User: What surface of the target does this binder cover? It is a 63-residue minibinder against a Tat pathway signal sequence domain protein from Hyphomicrobiales, possibly one domain of it.

Target: MLAGFALVAPTGALAKGDLGLELNKLETAGAACQAYFLINEKAGKPLQSLKADLIIFGKDGGIAKRLIAELGPVRMNKTSVKIFAIDVACADIAGVLLNDVASCAPDAAPEACLDRLSLSSRLDIRFYK

Starting binder: GESISFSEENLEKAFLIHYALANGNSFSFDVDEFGGLSLEEIERLLARARRRFEEYRRRRRAA

The predicted pose of the binder on its target:
């Protein structure tokens, strides 16, 4: 007879979808495009570094640019804004693919960090993985 | 509520964001660094500071 209490770890340790990454705004700056990303960490699990391999698709369907974006540090239970330039005119950006997590620290496997990421877009531009 | 009054501290932070971006740097900030402003209010703050920054740049080029 099991006198139960070995609680199975409550599933709050599962991290899928607990790190929101939203493409929020594109703003023209000369010939380049300043991209604003919102990062919302929801699990109390910070990251010192989160390097995203991004592929920017142009309106012709081809790859216009590929870049590694540092999205960290990601502070626990915080919403932050990351702003960086993409050397493509904003009007020429048709889609953004998160191709891979290039690195994820501390000590998390990139695949685990990829699973945490839930992507969204406030714009008509797709942002997907 | 409507009339959004931005502190000089927040306007200066927002101006410096635009300055850093114009020099080719990325920038990041936590939303709560702006004293409880909503995301919408932060957007308006950044827009106001952008106008100040663009005016500053224009005056420097005119010299």
């Amino acid at each position: 007879m099991l006198a139960g209490f070995a609680l199975v770890a409550p599933t709050g340790a599962l991290a899928k979808g607990d790190l929101g990454l939203e493409l929020n705004k594109l703003e023209t700056a000369g010939a380049a495009c300043q991209a604003y990303f919102l990062i919302n960490e929801k699990a109390g699990k910070p990251l010192q570094s989160l390097k995203a391999d991004l592929i920017i698709f142009g309106k012709d369907g081809g790859i216009a640019k590929r870049l590694i974006a540092e999205l960290g540090p990601v502070r626990m239970n915080k919403t932050s804004v990351k702003i960086f330039a993409i050397d493509v005119a904003c009007a020429d950006i048709a889609g953004v693919l998160l191709n891979d997590v290039a690195s994820c620290a501390p000590d998390a496997a990139p695949e685990a960090c990829l699973d945490r990421l839930s992507l969204s877009s406030r714009l008509d531009i797709r942002f997907y993985k | 509520g409507e009339s959004i009054s931005f502190s000089e501290e927040n306007l200066e932070k927002a101006f410096l964001i635009h300055y850093a971006l114009a020099n080719g740097n990325s920038f990041s900030f936590d939303v709560d660094e702006f004293g409880g402003l909503s995301l919408e209010e932060i957007e308006r703050l950044l827009a106001r500071a952008r106008r100040r920054f663009e005016e500053y740049r224009r005056r420097r080029r005119a010299a």

Reply: It covers a patch of beta strands and nearby loops. A binder strand pairs with the target strand running from K78 to F84, while the binder's helices lie across the neighbouring surface. All structures and outcomes here come from computation, and none is measured.

User: Each round edits the template, meaning the best design so far. Is the E43H variant worse at binding than the starting design?

Reply: No, it is predicted to be better, and it becomes the template. In the binder's second helix, E43 forms a salt bridge with target R122. Histidine gives that up to hydrogen bond with target N24 and rest against K25 and Y36. A polar ring seems to suit this partly polar, partly aromatic patch.

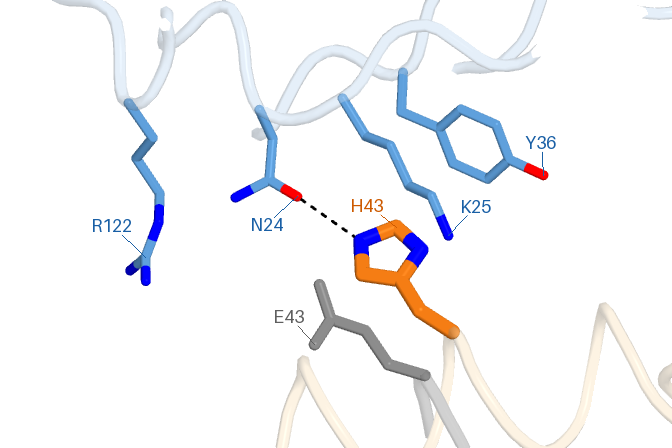
E43H beside target N24, K25, Y36 and R122, with the old side chain gray, the new one orange and target residues blue. Only one of the repeated predictions is pictured each time, with dashes for its possible hydrogen bonds; only those that persist from model to model count as bonds in the text.

User: If you tried H43N, what would you anticipate?

Reply: A decline in predicted binding, so H43 stays. Asparagine only grazes target N24 and K25 and loses Y36, which suggests that polarity cannot replace the ring's reach and surface.

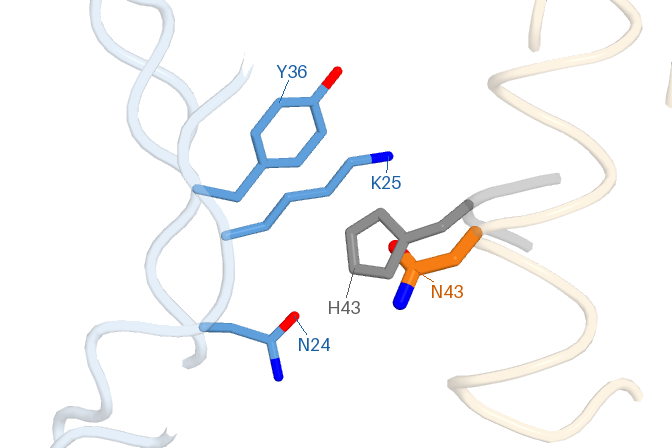
H43N beside target N24, K25 and Y36.

User: Do S28D and R50M together make the binder stick better?

Reply: No, they make modelled binding far worse, and both are dropped. On the binder strand, D28 gains a salt bridge to target K82 but loses serine's hydrogen bond to the V81 backbone. In the second helix, uncharged M50 gives up arginine's salt bridge to target E27 and hydrogen bond to the T28 backbone. Either edit could be responsible.

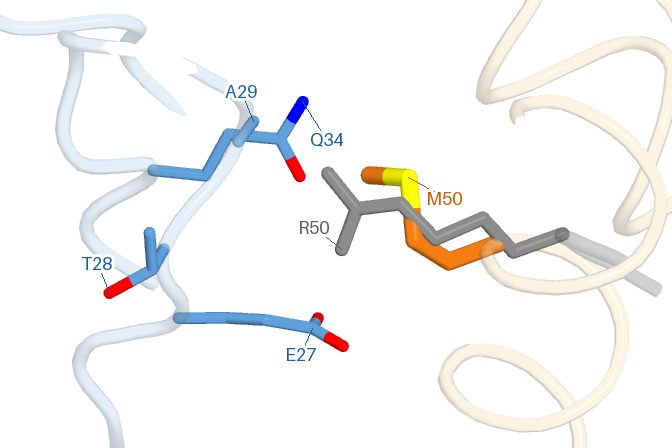
R50M beside target E27, T28, A29 and Q34.

User: Say what F27L with F29M does to the interaction.

Reply: The pair is predicted to loosen it greatly, so the template stands. Binder F27 and F29 make backbone hydrogen bonds with target I83 and V81 respectively, and F29 also leans on V81. The variant has no reliable placement on the target. The rings may hold the strand in shape for pairing, though this round cannot separate their roles.

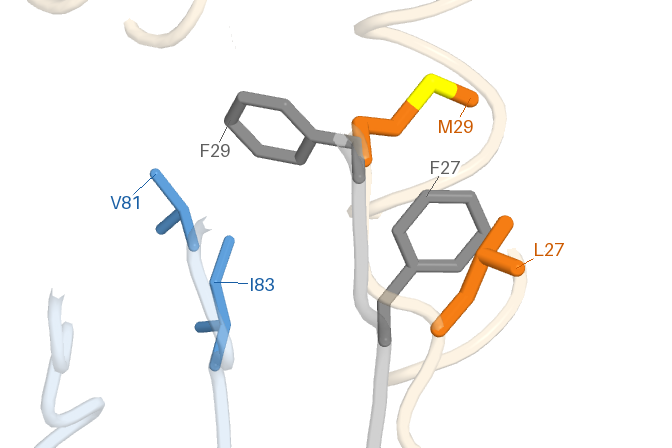
F27L and F29M laid onto the template's pose, beside target V81 and I83.

User: Will F27Y with L39I let the binder engage the target more strongly?

Reply: Yes, more strongly in the prediction, and both enter the template. Y27 keeps the backbone bond to target I83, and I39, in the second helix, sits against target L38 as leucine does. Elsewhere, binder E40 gains a salt bridge to target R122, and binder S28 trades its bond to target V81 for contact with K82. The gain may be indirect, and neither edit can take sole credit.

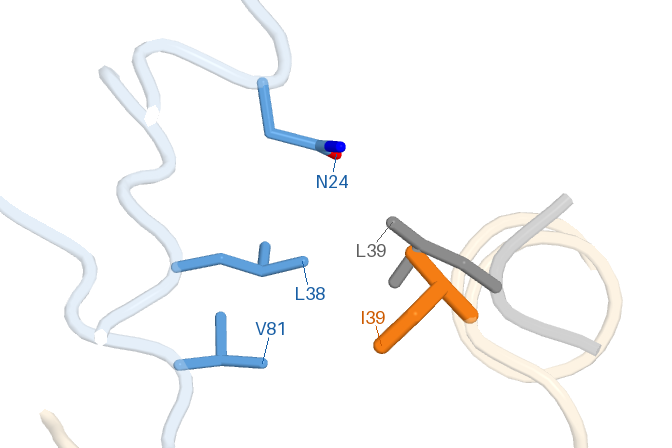
L39I beside target N24, L38 and V81.

User: Is the variant with S26I and S28E worse at binding than the template?

Reply: Yes, it is computed to be worse and is set aside. Binder loop position 26 touches target F84 as either serine or isoleucine, and E28 adds a salt bridge to the existing contact with target K82. These contacts do not explain the decline.

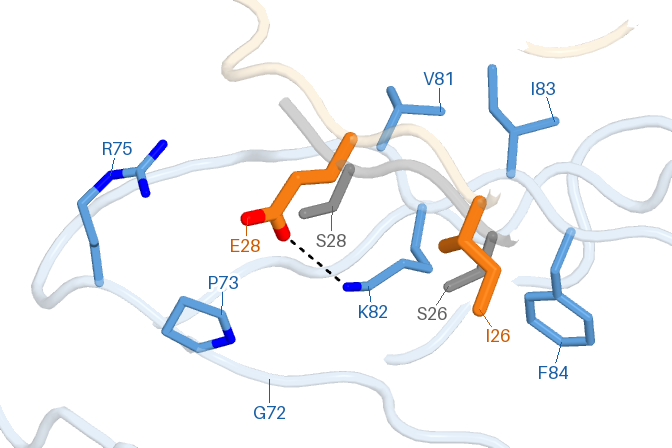
S26I and S28E with nearby target residues, including R75, V81, K82, I83 and F84.

User: What outcome would you anticipate from I17P?

Reply: A large decline in predicted binding, so I17 stays. This residue in the binder's first helix only brushes target I83, yet with proline the binder cannot be placed with confidence. Proline lacks the backbone hydrogen a helix needs, so the damage is probably to the binder's fold.

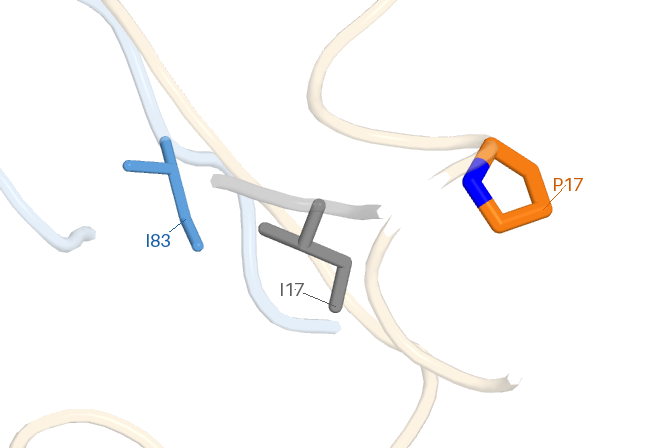
I17P laid onto the template's pose, beside target I83.

User: Does F29L make the binder stick better?

Reply: No, it makes predicted binding far worse, and F29 is kept. Phenylalanine pairs with the backbone of target V81 and presses against that residue, whereas the leucine variant has no dependable bound arrangement. Hydrophobicity alone appears insufficient here, and the ring's size or flatness may matter.

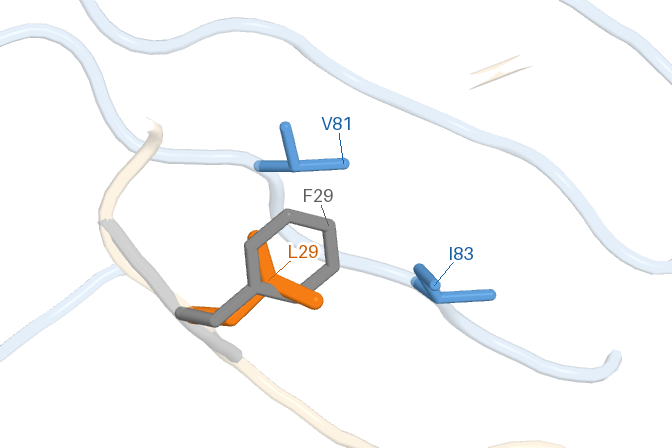
F29L beside target V81 and I83.

User: Say what Y27H with R50Q does to the interaction.

Reply: It loosens the modelled interaction, so neither edit is kept. H27 preserves the backbone bond to target I83, but neutral Q50 loses arginine's bonds to target E27 and T28. Binder L21 also loses target Q34, while binder N25 gains a backbone bond to target A85. The missing charge is a plausible cause, though Y27H may contribute.

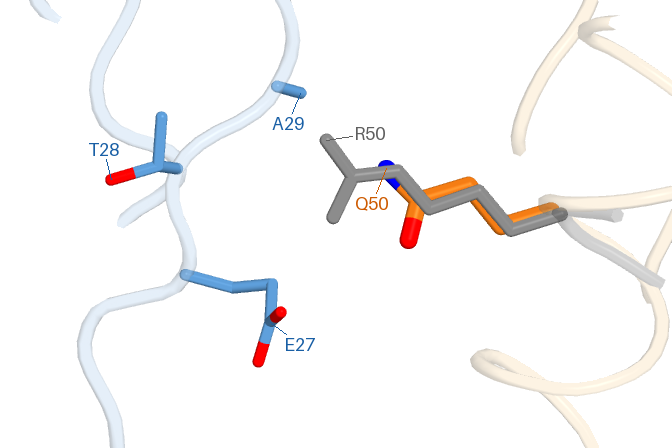
R50Q beside target E27, T28 and A29.

User: Will R50K let the binder engage more strongly?

Reply: Yes, stronger binding is predicted, and K50 joins the template. Lysine keeps the salt bridge to target E27 while shedding arginine's packing there and its bond to the T28 backbone. This suggests that charge matters more than those extra contacts, but leaves lysine's advantage unexplained.

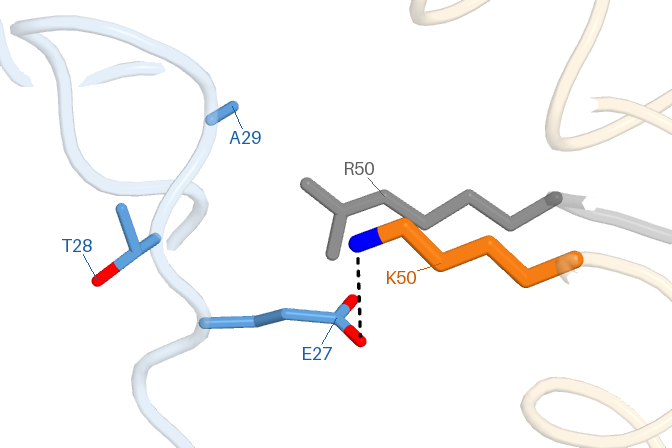
R50K beside target E27, T28 and A29.

User: Is the variant with H18R and E40D worse than the template?

Reply: No, its computed binding is better, and both edits carry forward. In the first helix, H18 has no steady target contact, while the longer, positive R18 forms a salt bridge with target E27, which binder K50 now releases. In the second helix, D40 retains glutamate's bridge to target R122. The first helix may offer a better approach to E27, but the shorter acid could also help.

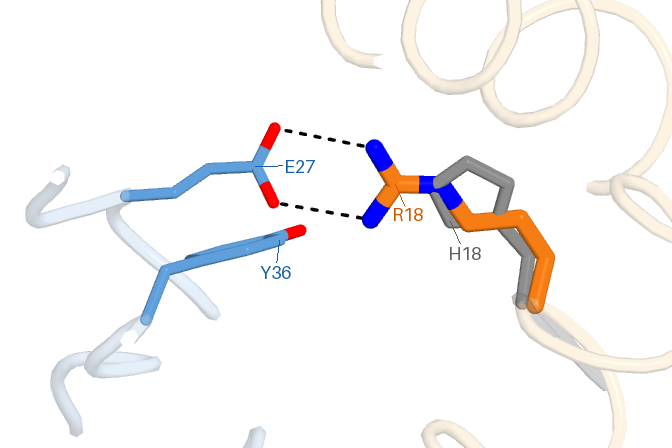
H18R beside target E27 and Y36.

User: If you tried H43S, what would you anticipate?

Reply: A decline in expected binding, so histidine remains. Serine hydrogen bonds to target K25 but loses the bond to N24 and the packing against K25 and Y36. Binder R18 gains a bond to target Y36, and binder D30 loses its packing against target R75. As with asparagine, a smaller side chain seems to leave this patch underfilled.

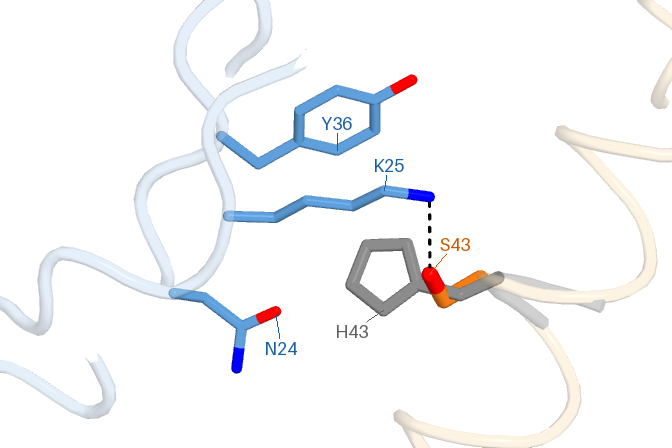
H43S beside target N24, K25 and Y36.

User: Do S26A and A47D make the binder stick better?

Reply: No, predicted binding stays roughly where it is, and the template is unchanged. A26 touches target F84 as serine does. In the second helix, A47 has no steady contact, whereas D47 bridges to target K25 but sits near the like charge of target E27, so attraction and repulsion may cancel. Binder D30 and K50 also gain bonds to target S80 and E27 respectively, with no net benefit.

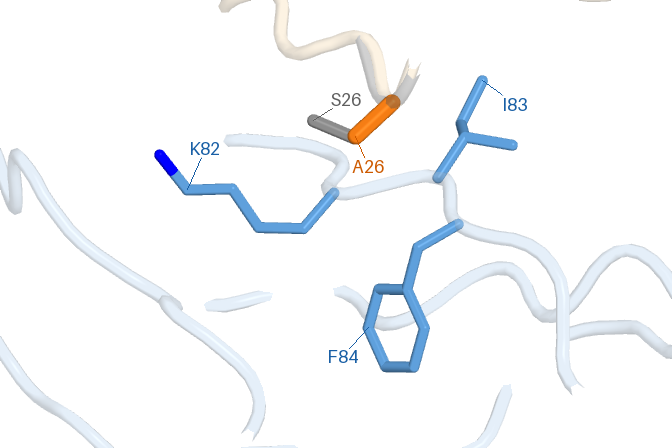
S26A beside target K82, I83 and F84.

User: Say what D30Y does to the interaction.

Reply: It loosens the predicted interaction, so D30 stays on the binder strand. Aspartate forms a salt bridge with target R75. Tyrosine instead bonds to the backbone of target P73 and R75 and lies against R75, K78 and S80. Binder R18 and L46 gain contacts around target Y36 too. Beside the target's positive R75 and K78, a negative charge appears to be worth more than the added contact.

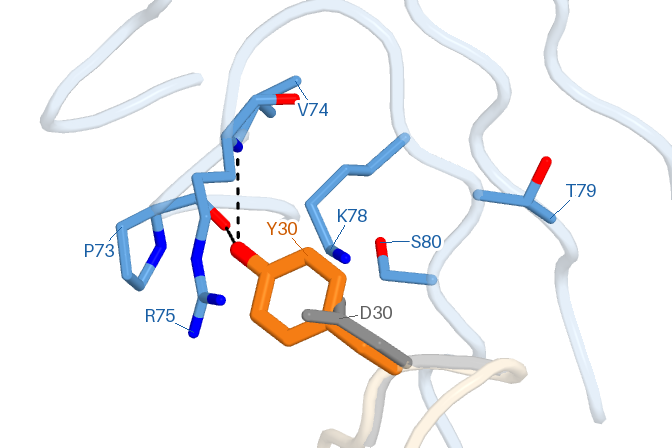
D30Y beside target P73, V74, R75, K78, T79 and S80.

User: Will L21N let the binder engage more strongly?

Reply: No, far less strongly according to the prediction, and L21 is retained. From the first helix, leucine nestles against target Q34 and I83. With asparagine, no convincing complex emerges, probably because a polar amide is a poor substitute in this hydrophobic contact.

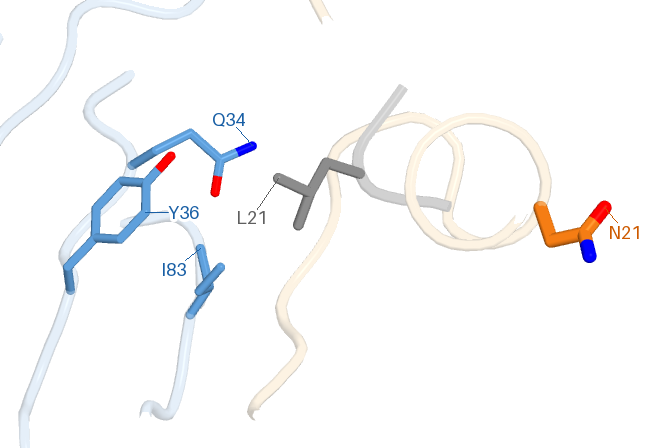
L21N laid onto the template's pose, beside target Q34, Y36 and I83.

User: Is the variant with F29Y and Y27W worse at binding than the template?

Reply: No, they are predicted to be comparable, and the template stands. W27 keeps the backbone bond to target I83, and Y29 keeps both the pairing and the packing with target V81. This fits the idea that these positions favor large aromatic rings without requiring a particular one.

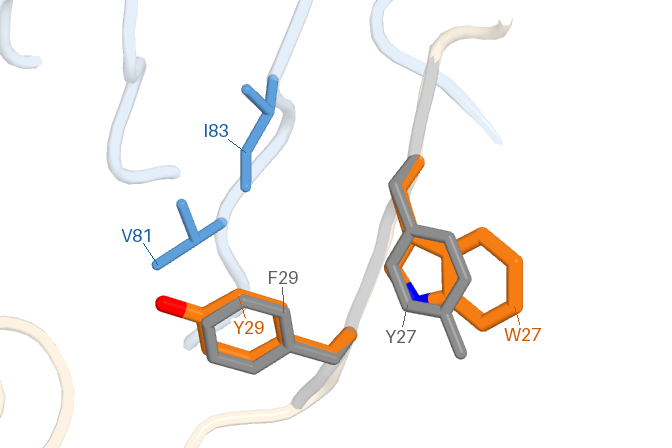
F29Y and Y27W beside target V81 and I83.

User: Which design is best overall, and what does this target want from a binder?

Reply: The best carries H18R, F27Y, L39I, E40D, E43H and R50K. It is predicted to bind far better than the start, with a confidently modelled interface.

Final binder: GESISFSEENLEKAFLIRYALANGNSYSFDVDEFGGLSIDEIHRLLARAKRRFEEYRRRRRAA

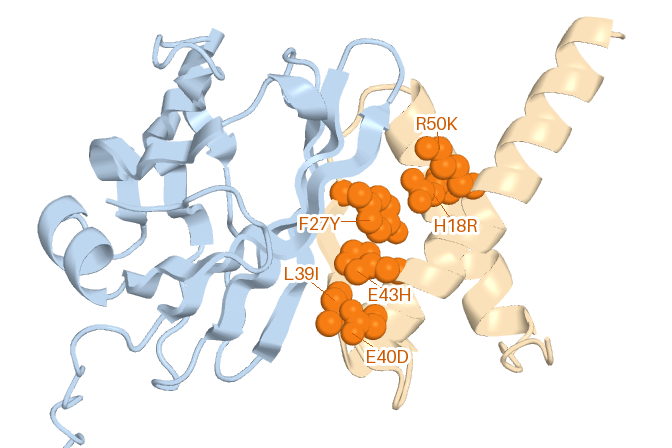
The final complex, with the target pale blue, the binder pale orange and side chains that differ from the start as orange spheres.

The predictions favor a binder strand whose backbone pairs with target I83, V81 and T79 through positions 27, 29 and 31. It needs an aromatic ring at 29, and tyrosine or tryptophan fits at 27. From the helices, hydrophobic L21 and I39 cover target I83 and L38, while histidine at 43 meets target N24, K25 and Y36.

Around that core, the favored design matches charges: binder D30, D32 and D40 face target R75, K78 and R122, and binder R18 faces target E27. Lysine is preferred to arginine at binder position 50, although it has no steady contact in the final complex.

The predictions argue against proline at binder position 17, asparagine at 21, leucine at 29, tyrosine at 30 and small polar residues at 43. Acids at 28 and neutral residues at 50 are also suspect, though they appear only in paired edits. Extra contacts alone are no reason to expect tighter binding.